Side-chain changes in a minibinder against a DUF5615 domain-containing protein

The starting design was a 64-residue minibinder that laid two helices against its target, a DUF5615 domain-containing protein from Actinomycetota. All structures and outcomes here were computed, and none was checked in the lab.

Target sequence, possibly one domain of the protein: MKALLDEQLSPQIAVLLREAGHDVIAVADRDDLVGCSDRTILEAAAGEGRAVVTNNIKDFRPLAAEWLSQGRTHSGLILLPSTRTRTRAAITVLTAAIEAVLRAHPEGIAGSERWIGPLPGT

Starting binder: SLSEEEKEVLAEALEHLSDLEKEVKEGKIKNPNLLESIKEFVSHSKKYYDNEKLEELYNFFMSL

The predicted pose of the binder on its target:
């Protein structure tokens, strides 16, 4: 399963996921996508067969729903419901949680959403 | 007792789960795979937090 990390997520997460063997790219590392609208990000991700990983749930969920109502599909959303600290430990915890979704869904999550639950503070 | 970070995490989870409860009650969520993910989300949250509203949301989603 392929993924695209929204711009607000650390690109180090994508580095760690690629080191683990996953096809993950960060918007922060894509000059053609940096600063683009959420609609443009969703379109680029769908065109590349990538789920969007985001904590901007209130913007991405309505866009994805609009697409589905129009008979279009997307390659999925991986939703992070809470703001996490930017410490090295937070990056490690987020990387592990995202990897679990990628491993659990090798065929992808097209047209669907996966919610990552809150992780313990340790 | 919850740390300040843990309180913020719980509050964010409760907000999202409450919004999802409203969507279910309005008939906007019918996809079984999405419902499964929401059930996992609330179950995971309940594992780490003892909270009355979270327990109510857990009972709601697990009844579906």
């Amino acid at each position: 399963m392929k993924a695209l990390l929204d711009e607000q997520l650390s690109p180090q997460i994508a580095v760690l996921l690629r080191e683990a063997g996953h096809d993950v790219i960060a918007v922060a590392d894509r000059d053609d996508l940096v600063g683009c609208s959420d609609r443009t990000i969703l379109e680029a991700a769908a065109g590349e067969g990538r789920a969007v990983v985001t904590n901007n749930i209130k913007d991405f969920r309505p866009l994805a729903a609009e697409w589905l109502s129009q008979g279009r599909t997307h390659s999925g959303l991986i939703l992070l419901p809470s703001t996490r600290t930017r410490t090295r430990a937070a990056i490690t915890v987020l990387t592990a949680a995202i990897e679990a979704v990628l491993r659990a869904h090798p065929e992808g999550i097209a047209g669907s959403e996966r919610w990552i639950g809150p992780l313990p503070g340790t | 007792s919850l740390s300040e970070e843990e309180k913020e995490v719980l509050a964010e989870a409760l907000e999202h789960l409450s919004d999802l409860e409203k969507e279910v009650k309005e008939g906007k969520i019918k996809n079984p795979n999405l419902l499964e993910s929401i059930k996992e989300f609330v179950s995971h949250s309940k594992k780490y937090y003892d909270n009355e509203k979270l327990e109510e949301l857990y009972n709601f989603f697990m009844s579906l």

On binder helix 1, H16 and L20 rested against target W115, E12 met the target loop at S82 and T83, and E15 and E23 formed salt bridges with target K58 and R61. Helix 2 followed the target strand holding W115: S37 hydrogen-bonded to its backbone, E40 paired with target R114, and F41 covered target P81, W115, G117 and P118. Below, residues belong to the binder unless marked as the target's, and the template is the best design at that point.

1. K47E ranked better and became the template. Neither side chain at this helix 2 position held a lasting target contact. Elsewhere, E12 gained target P81 as F41 lost it, and Y48 left target P120, none of which clearly explained the gain.

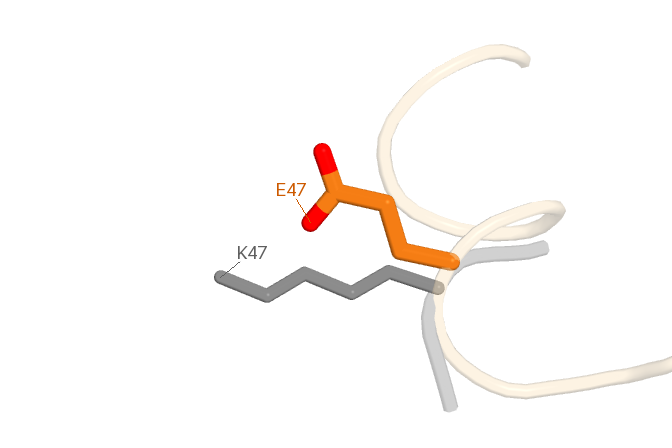
K47E, with no target residue near enough to draw; close-ups show old side chains in gray, new ones in orange and target residues in blue. Throughout, dashed lines are the polar contacts of just the one model drawn; a bond that most other predictions lack is treated as absent in the text.

2. H16E with N31D was predicted to impair binding. E16 kept histidine's contacts with target I57 and W115, while loop residue D31 turned a glancing contact with target S112 into a hydrogen bond. A charge beside hydrophobic residues may have been costly, but neither change was tested alone.

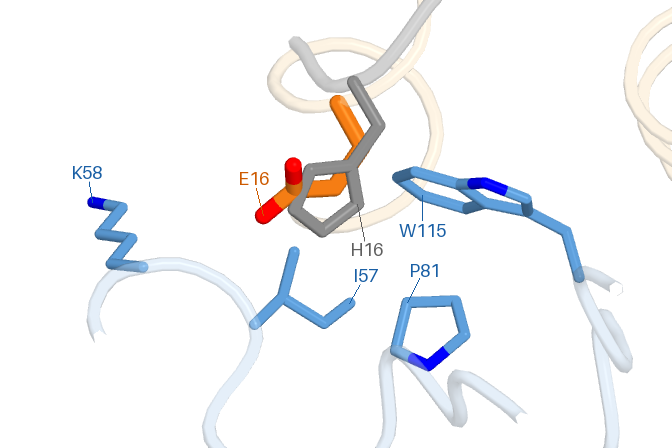
H16E with target I57, K58, P81 and W115.

3. S45A ranked far worse. Serine had rested on target P118, whereas alanine made no stable contact, and neighboring H44 lost both its packing on target G117 and its hydrogen bond to the target P118 backbone. This end of helix 2 seemed to loosen in this template.

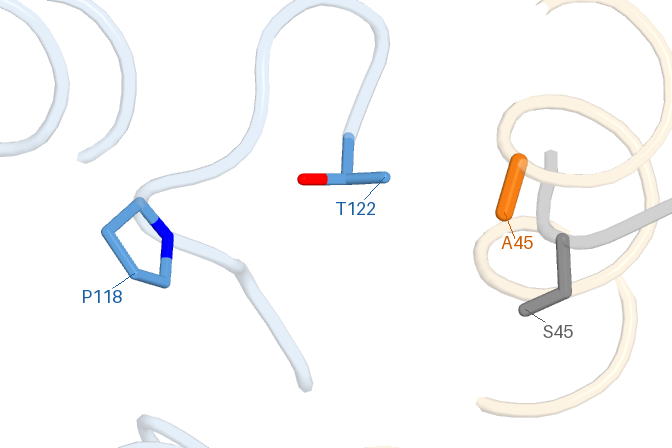
S45A with target P118 and T122.

4. S37N left the ranking about the same and was not kept. Asparagine preserved the contact with target R114 and the hydrogen bond to the target W115 backbone, and added packing on that tryptophan. Either small polar residue apparently served.

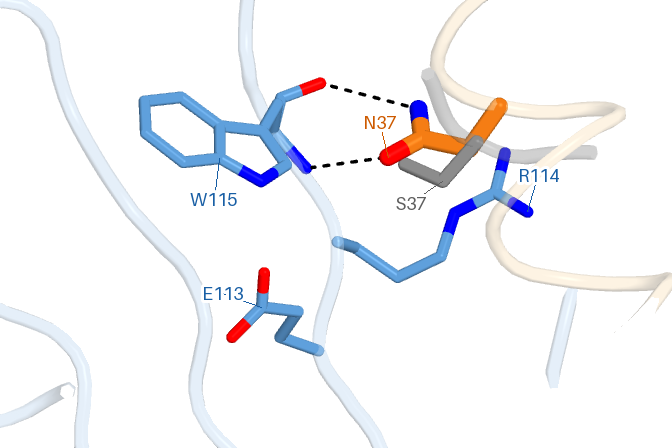
S37N with target E113, R114 and W115.

5. H16V was computed to be strongly unfavorable. Histidine had lain against target I57 and W115, and the candidate could not be placed reliably. Valine, short and branched, may have lacked the reach of histidine or glutamate.

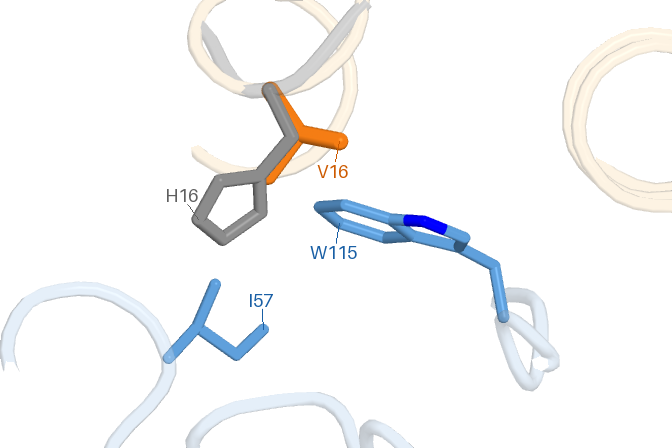
H16V overlaid on the template's pose, with target I57 and W115.

6. F41L made binding much less likely, by the model. The ring had spanned target W115, G117 and P118, and no dependable pose emerged without it. Leucine is also hydrophobic, so the ring's size and flat shape probably mattered.

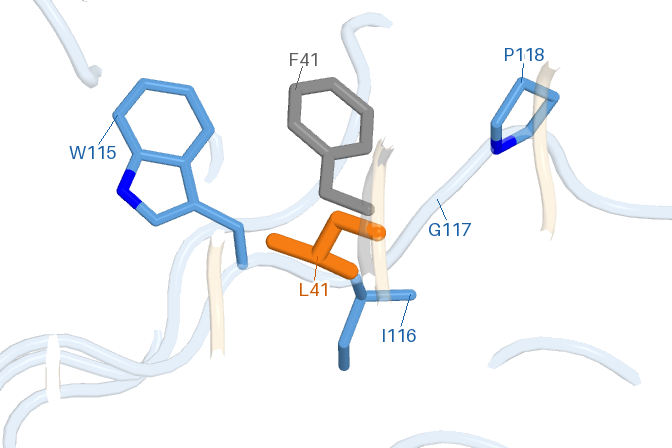
F41L overlaid on the template's pose, with target W115, I116, G117 and P118.

7. V9Y had a large negative predicted effect. Tyrosine kept valine's contact with target P118 and also reached target P81, but F41 lost its hold on target P118. The extra bulk on helix 1 may have disturbed more valuable packing.

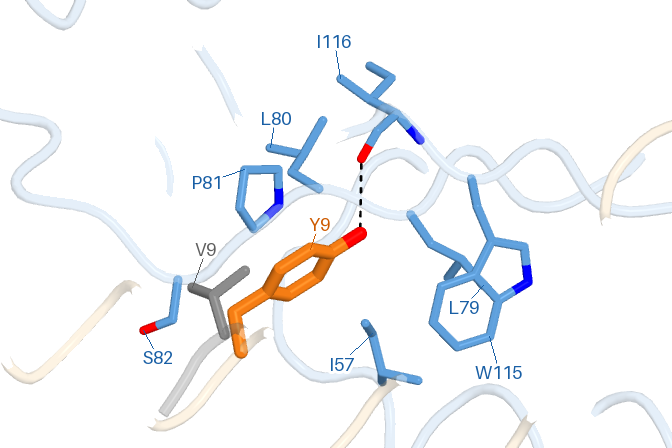
V9Y, with the old binder overlaid on the new pose, near target I57, P81 and W115.

8. F41M with Y49L ranked far worse. Both aromatic residues had touched target P118, and the candidate's placement was uncertain. The result fitted a need for the ring at 41, though the share due to Y49L was unknown.

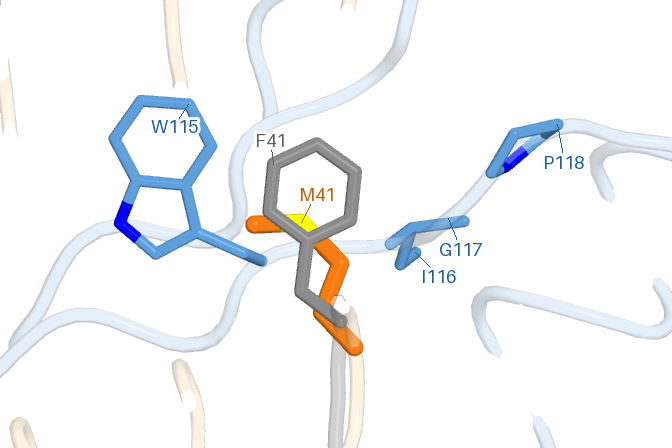
F41M overlaid on the template's pose, with target W115, G117 and P118.

9. E12T with L20Y was predicted to impair binding severely. E12 had hydrogen-bonded to target S82, and L20 had leaned on target W115. With no trustworthy pose, lost reach at 12 and crowding at 20 both remained guesses.

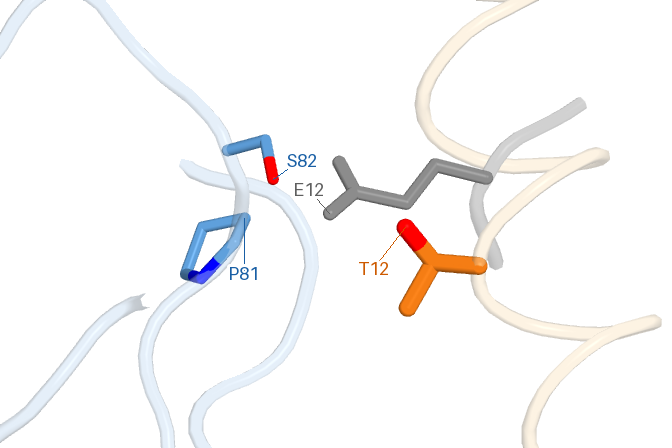
E12T overlaid on the template's pose, with target P81 and S82.

10. L34F was computed to be highly unfavorable. Leucine, early in helix 2, had sat against target E113, and the candidate found no convincing pose. A rigid ring may have been too large so close to the strand.

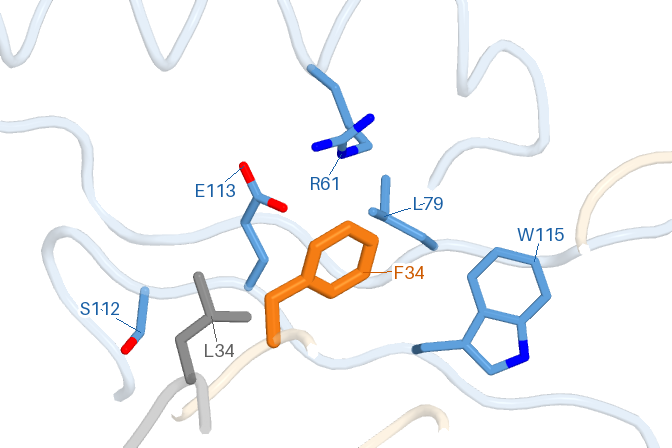
L34F with target R61, S112, E113 and W115.

11. L34T was predicted to improve binding and joined K47E in the template. Threonine still touched target E113 and added a hydrogen bond to its backbone, while N31 gained hydrogen bonds to target S112 and the target G111 backbone. A small hydroxyl-bearing residue plausibly satisfied a backbone group that leucine could only cover.

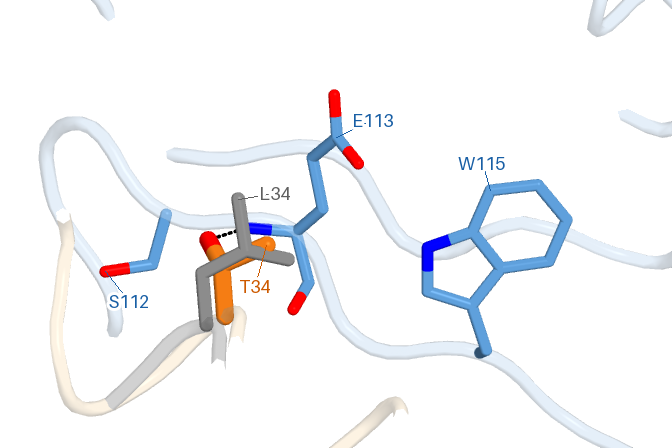
L34T with target S112, E113 and W115.

12. E36F was computed to be roughly neutral and was not adopted. A salt bridge from helix 2 to target R114 gave way to a grazing contact, and N31 and N33 lost hydrogen bonds to target S112 and R114, respectively. Those polar links seemed dispensable.

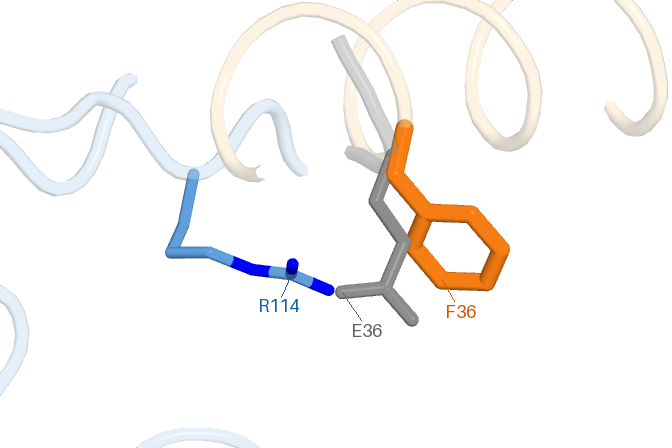
E36F with target R114.

13. H16V with S37E ranked far worse. H16 had contacted target I57, P81 and W115, S37 had bonded to the target W115 backbone, and the candidate had no reliable pose. H16V had already ranked far worse alone, so this said little about glutamate at 37.

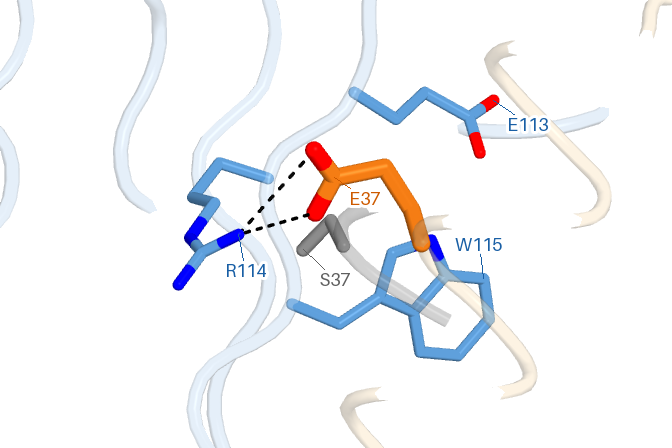
S37E with target E113, R114 and W115.

14. E5D ranked about level, and the template stayed. The shorter acid near the start of helix 1 lost contact with target T122 but kept the packing and salt bridge with target R84, suggesting that its length mattered little.

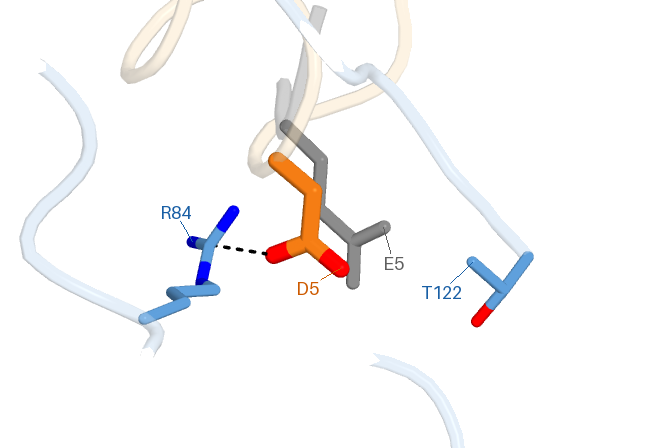
E5D with target R84 and T122.

15. N33S with F41I was much less likely to bind, by the model. N33 had hydrogen-bonded to target R114, F41 had covered the patch around target W115, and the candidate could not be positioned with confidence. Ring loss was the likelier cause, given F41L, but was not isolated here.

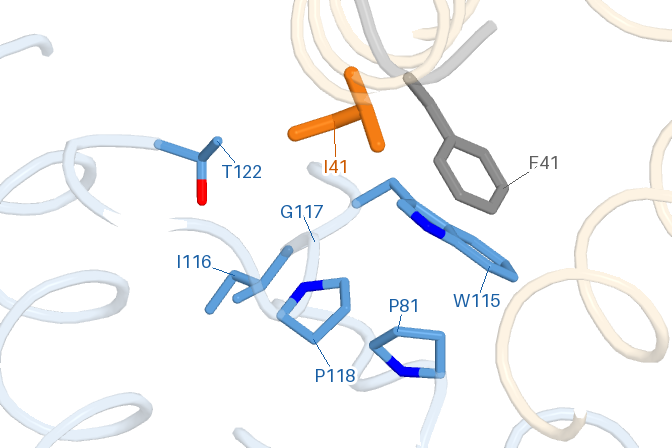
F41I with target P81, W115, G117 and P118.

16. For E12F with H44K, the predicted effect was strongly negative. F12 traded a hydrogen bond to target T83 for packing on target I57 and P81. K44 only brushed target P118, losing histidine's hydrogen bond to that backbone. The binder shifted, perhaps because one or both bonds had helped align it.

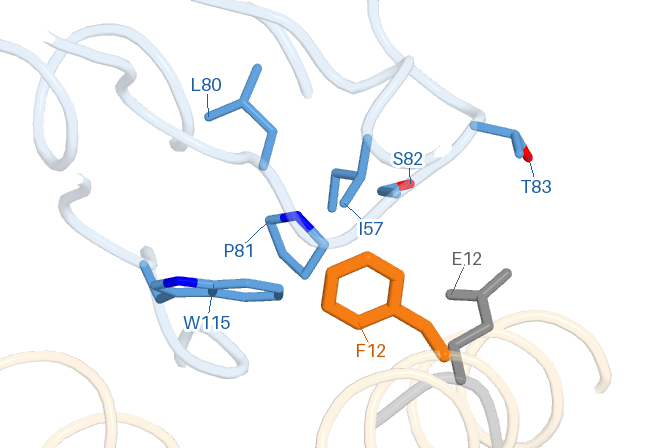
E12F with target I57, P81, S82 and T83.

17. L20P with N33E ranked worse. P20 still touched target W115 and added target R61. E33 hydrogen-bonded to target S112 but gave up the bonds to target R114, and E5 and E36 lost their salt bridges. Proline may have strained helix 1, although the two effects could not be separated.

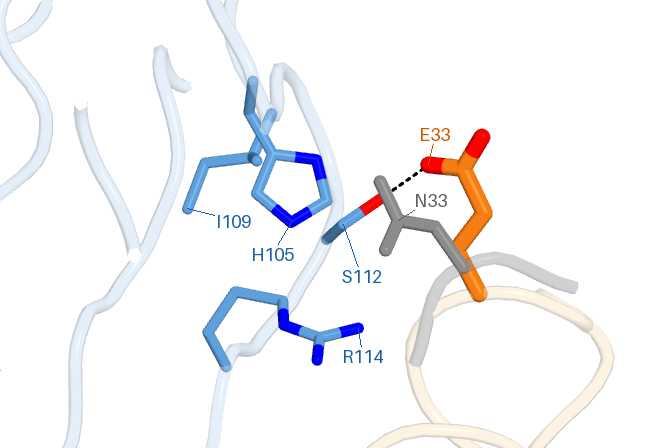
N33E with target H105, I109, S112 and R114.

18. S45A with Y48E was computed to be favorable, and both were kept. A45 rested on target P118 as serine had, while E48 gave up tyrosine's contact with target P120. E12 gained a hydrogen bond to the target T83 backbone and F41 reached target I116, though N31 and N33 lost hydrogen bonds. S45A alone had ranked far worse on an earlier template, so its effect probably depended on Y48E, L34T or both.

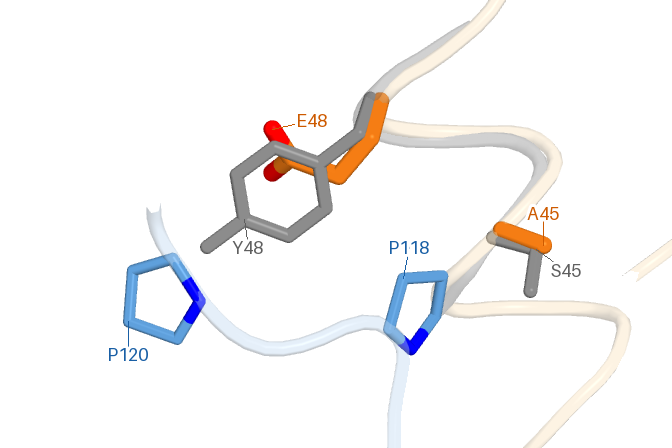
S45A and Y48E with target P118 and P120.

The best design was candidate 18, carrying L34T, S45A, K47E and Y48E. It ranked far better than the start, and its interface was predicted with confidence.

Final binder: SLSEEEKEVLAEALEHLSDLEKEVKEGKIKNPNTLESIKEFVSHAKEEYDNEKLEELYNFFMSL

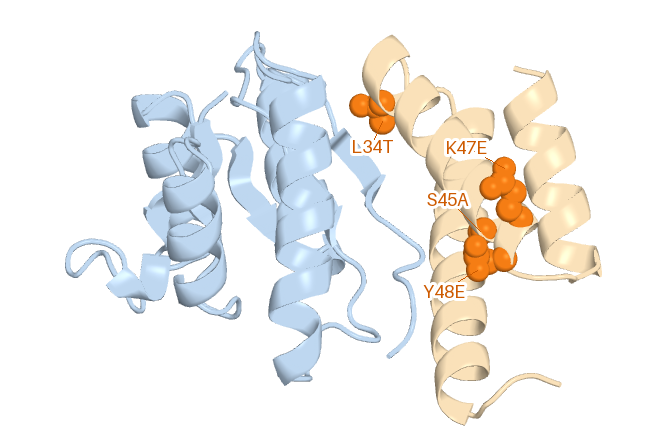
The final complex, with the target in pale blue, the binder in pale orange and side chains that differ from the start as orange spheres.

Overall, the predictions favored covering target W115 and its surroundings with phenylalanine at 41, histidine at 16 and leucine at 20, with the clearest evidence for the first two. Along the target strand they favored small polar residues that hydrogen-bond to backbone: threonine at 34, and serine or asparagine at 37. The best design also kept E12 bonded to the target S82–T83 loop, and acids at 5, 23 and 40 facing target R84, R61 and R114. Glutamate was favored at 47 without any lasting contact, and alanine at 45 only alongside E48 and T34.

The changes to avoid, by the model, were removing the ring at 41, placing valine at 16, and adding aromatic bulk at 9 or 34. Proline in helix 1 and replacing E12 or H44 also looked risky, though that evidence came only from paired changes.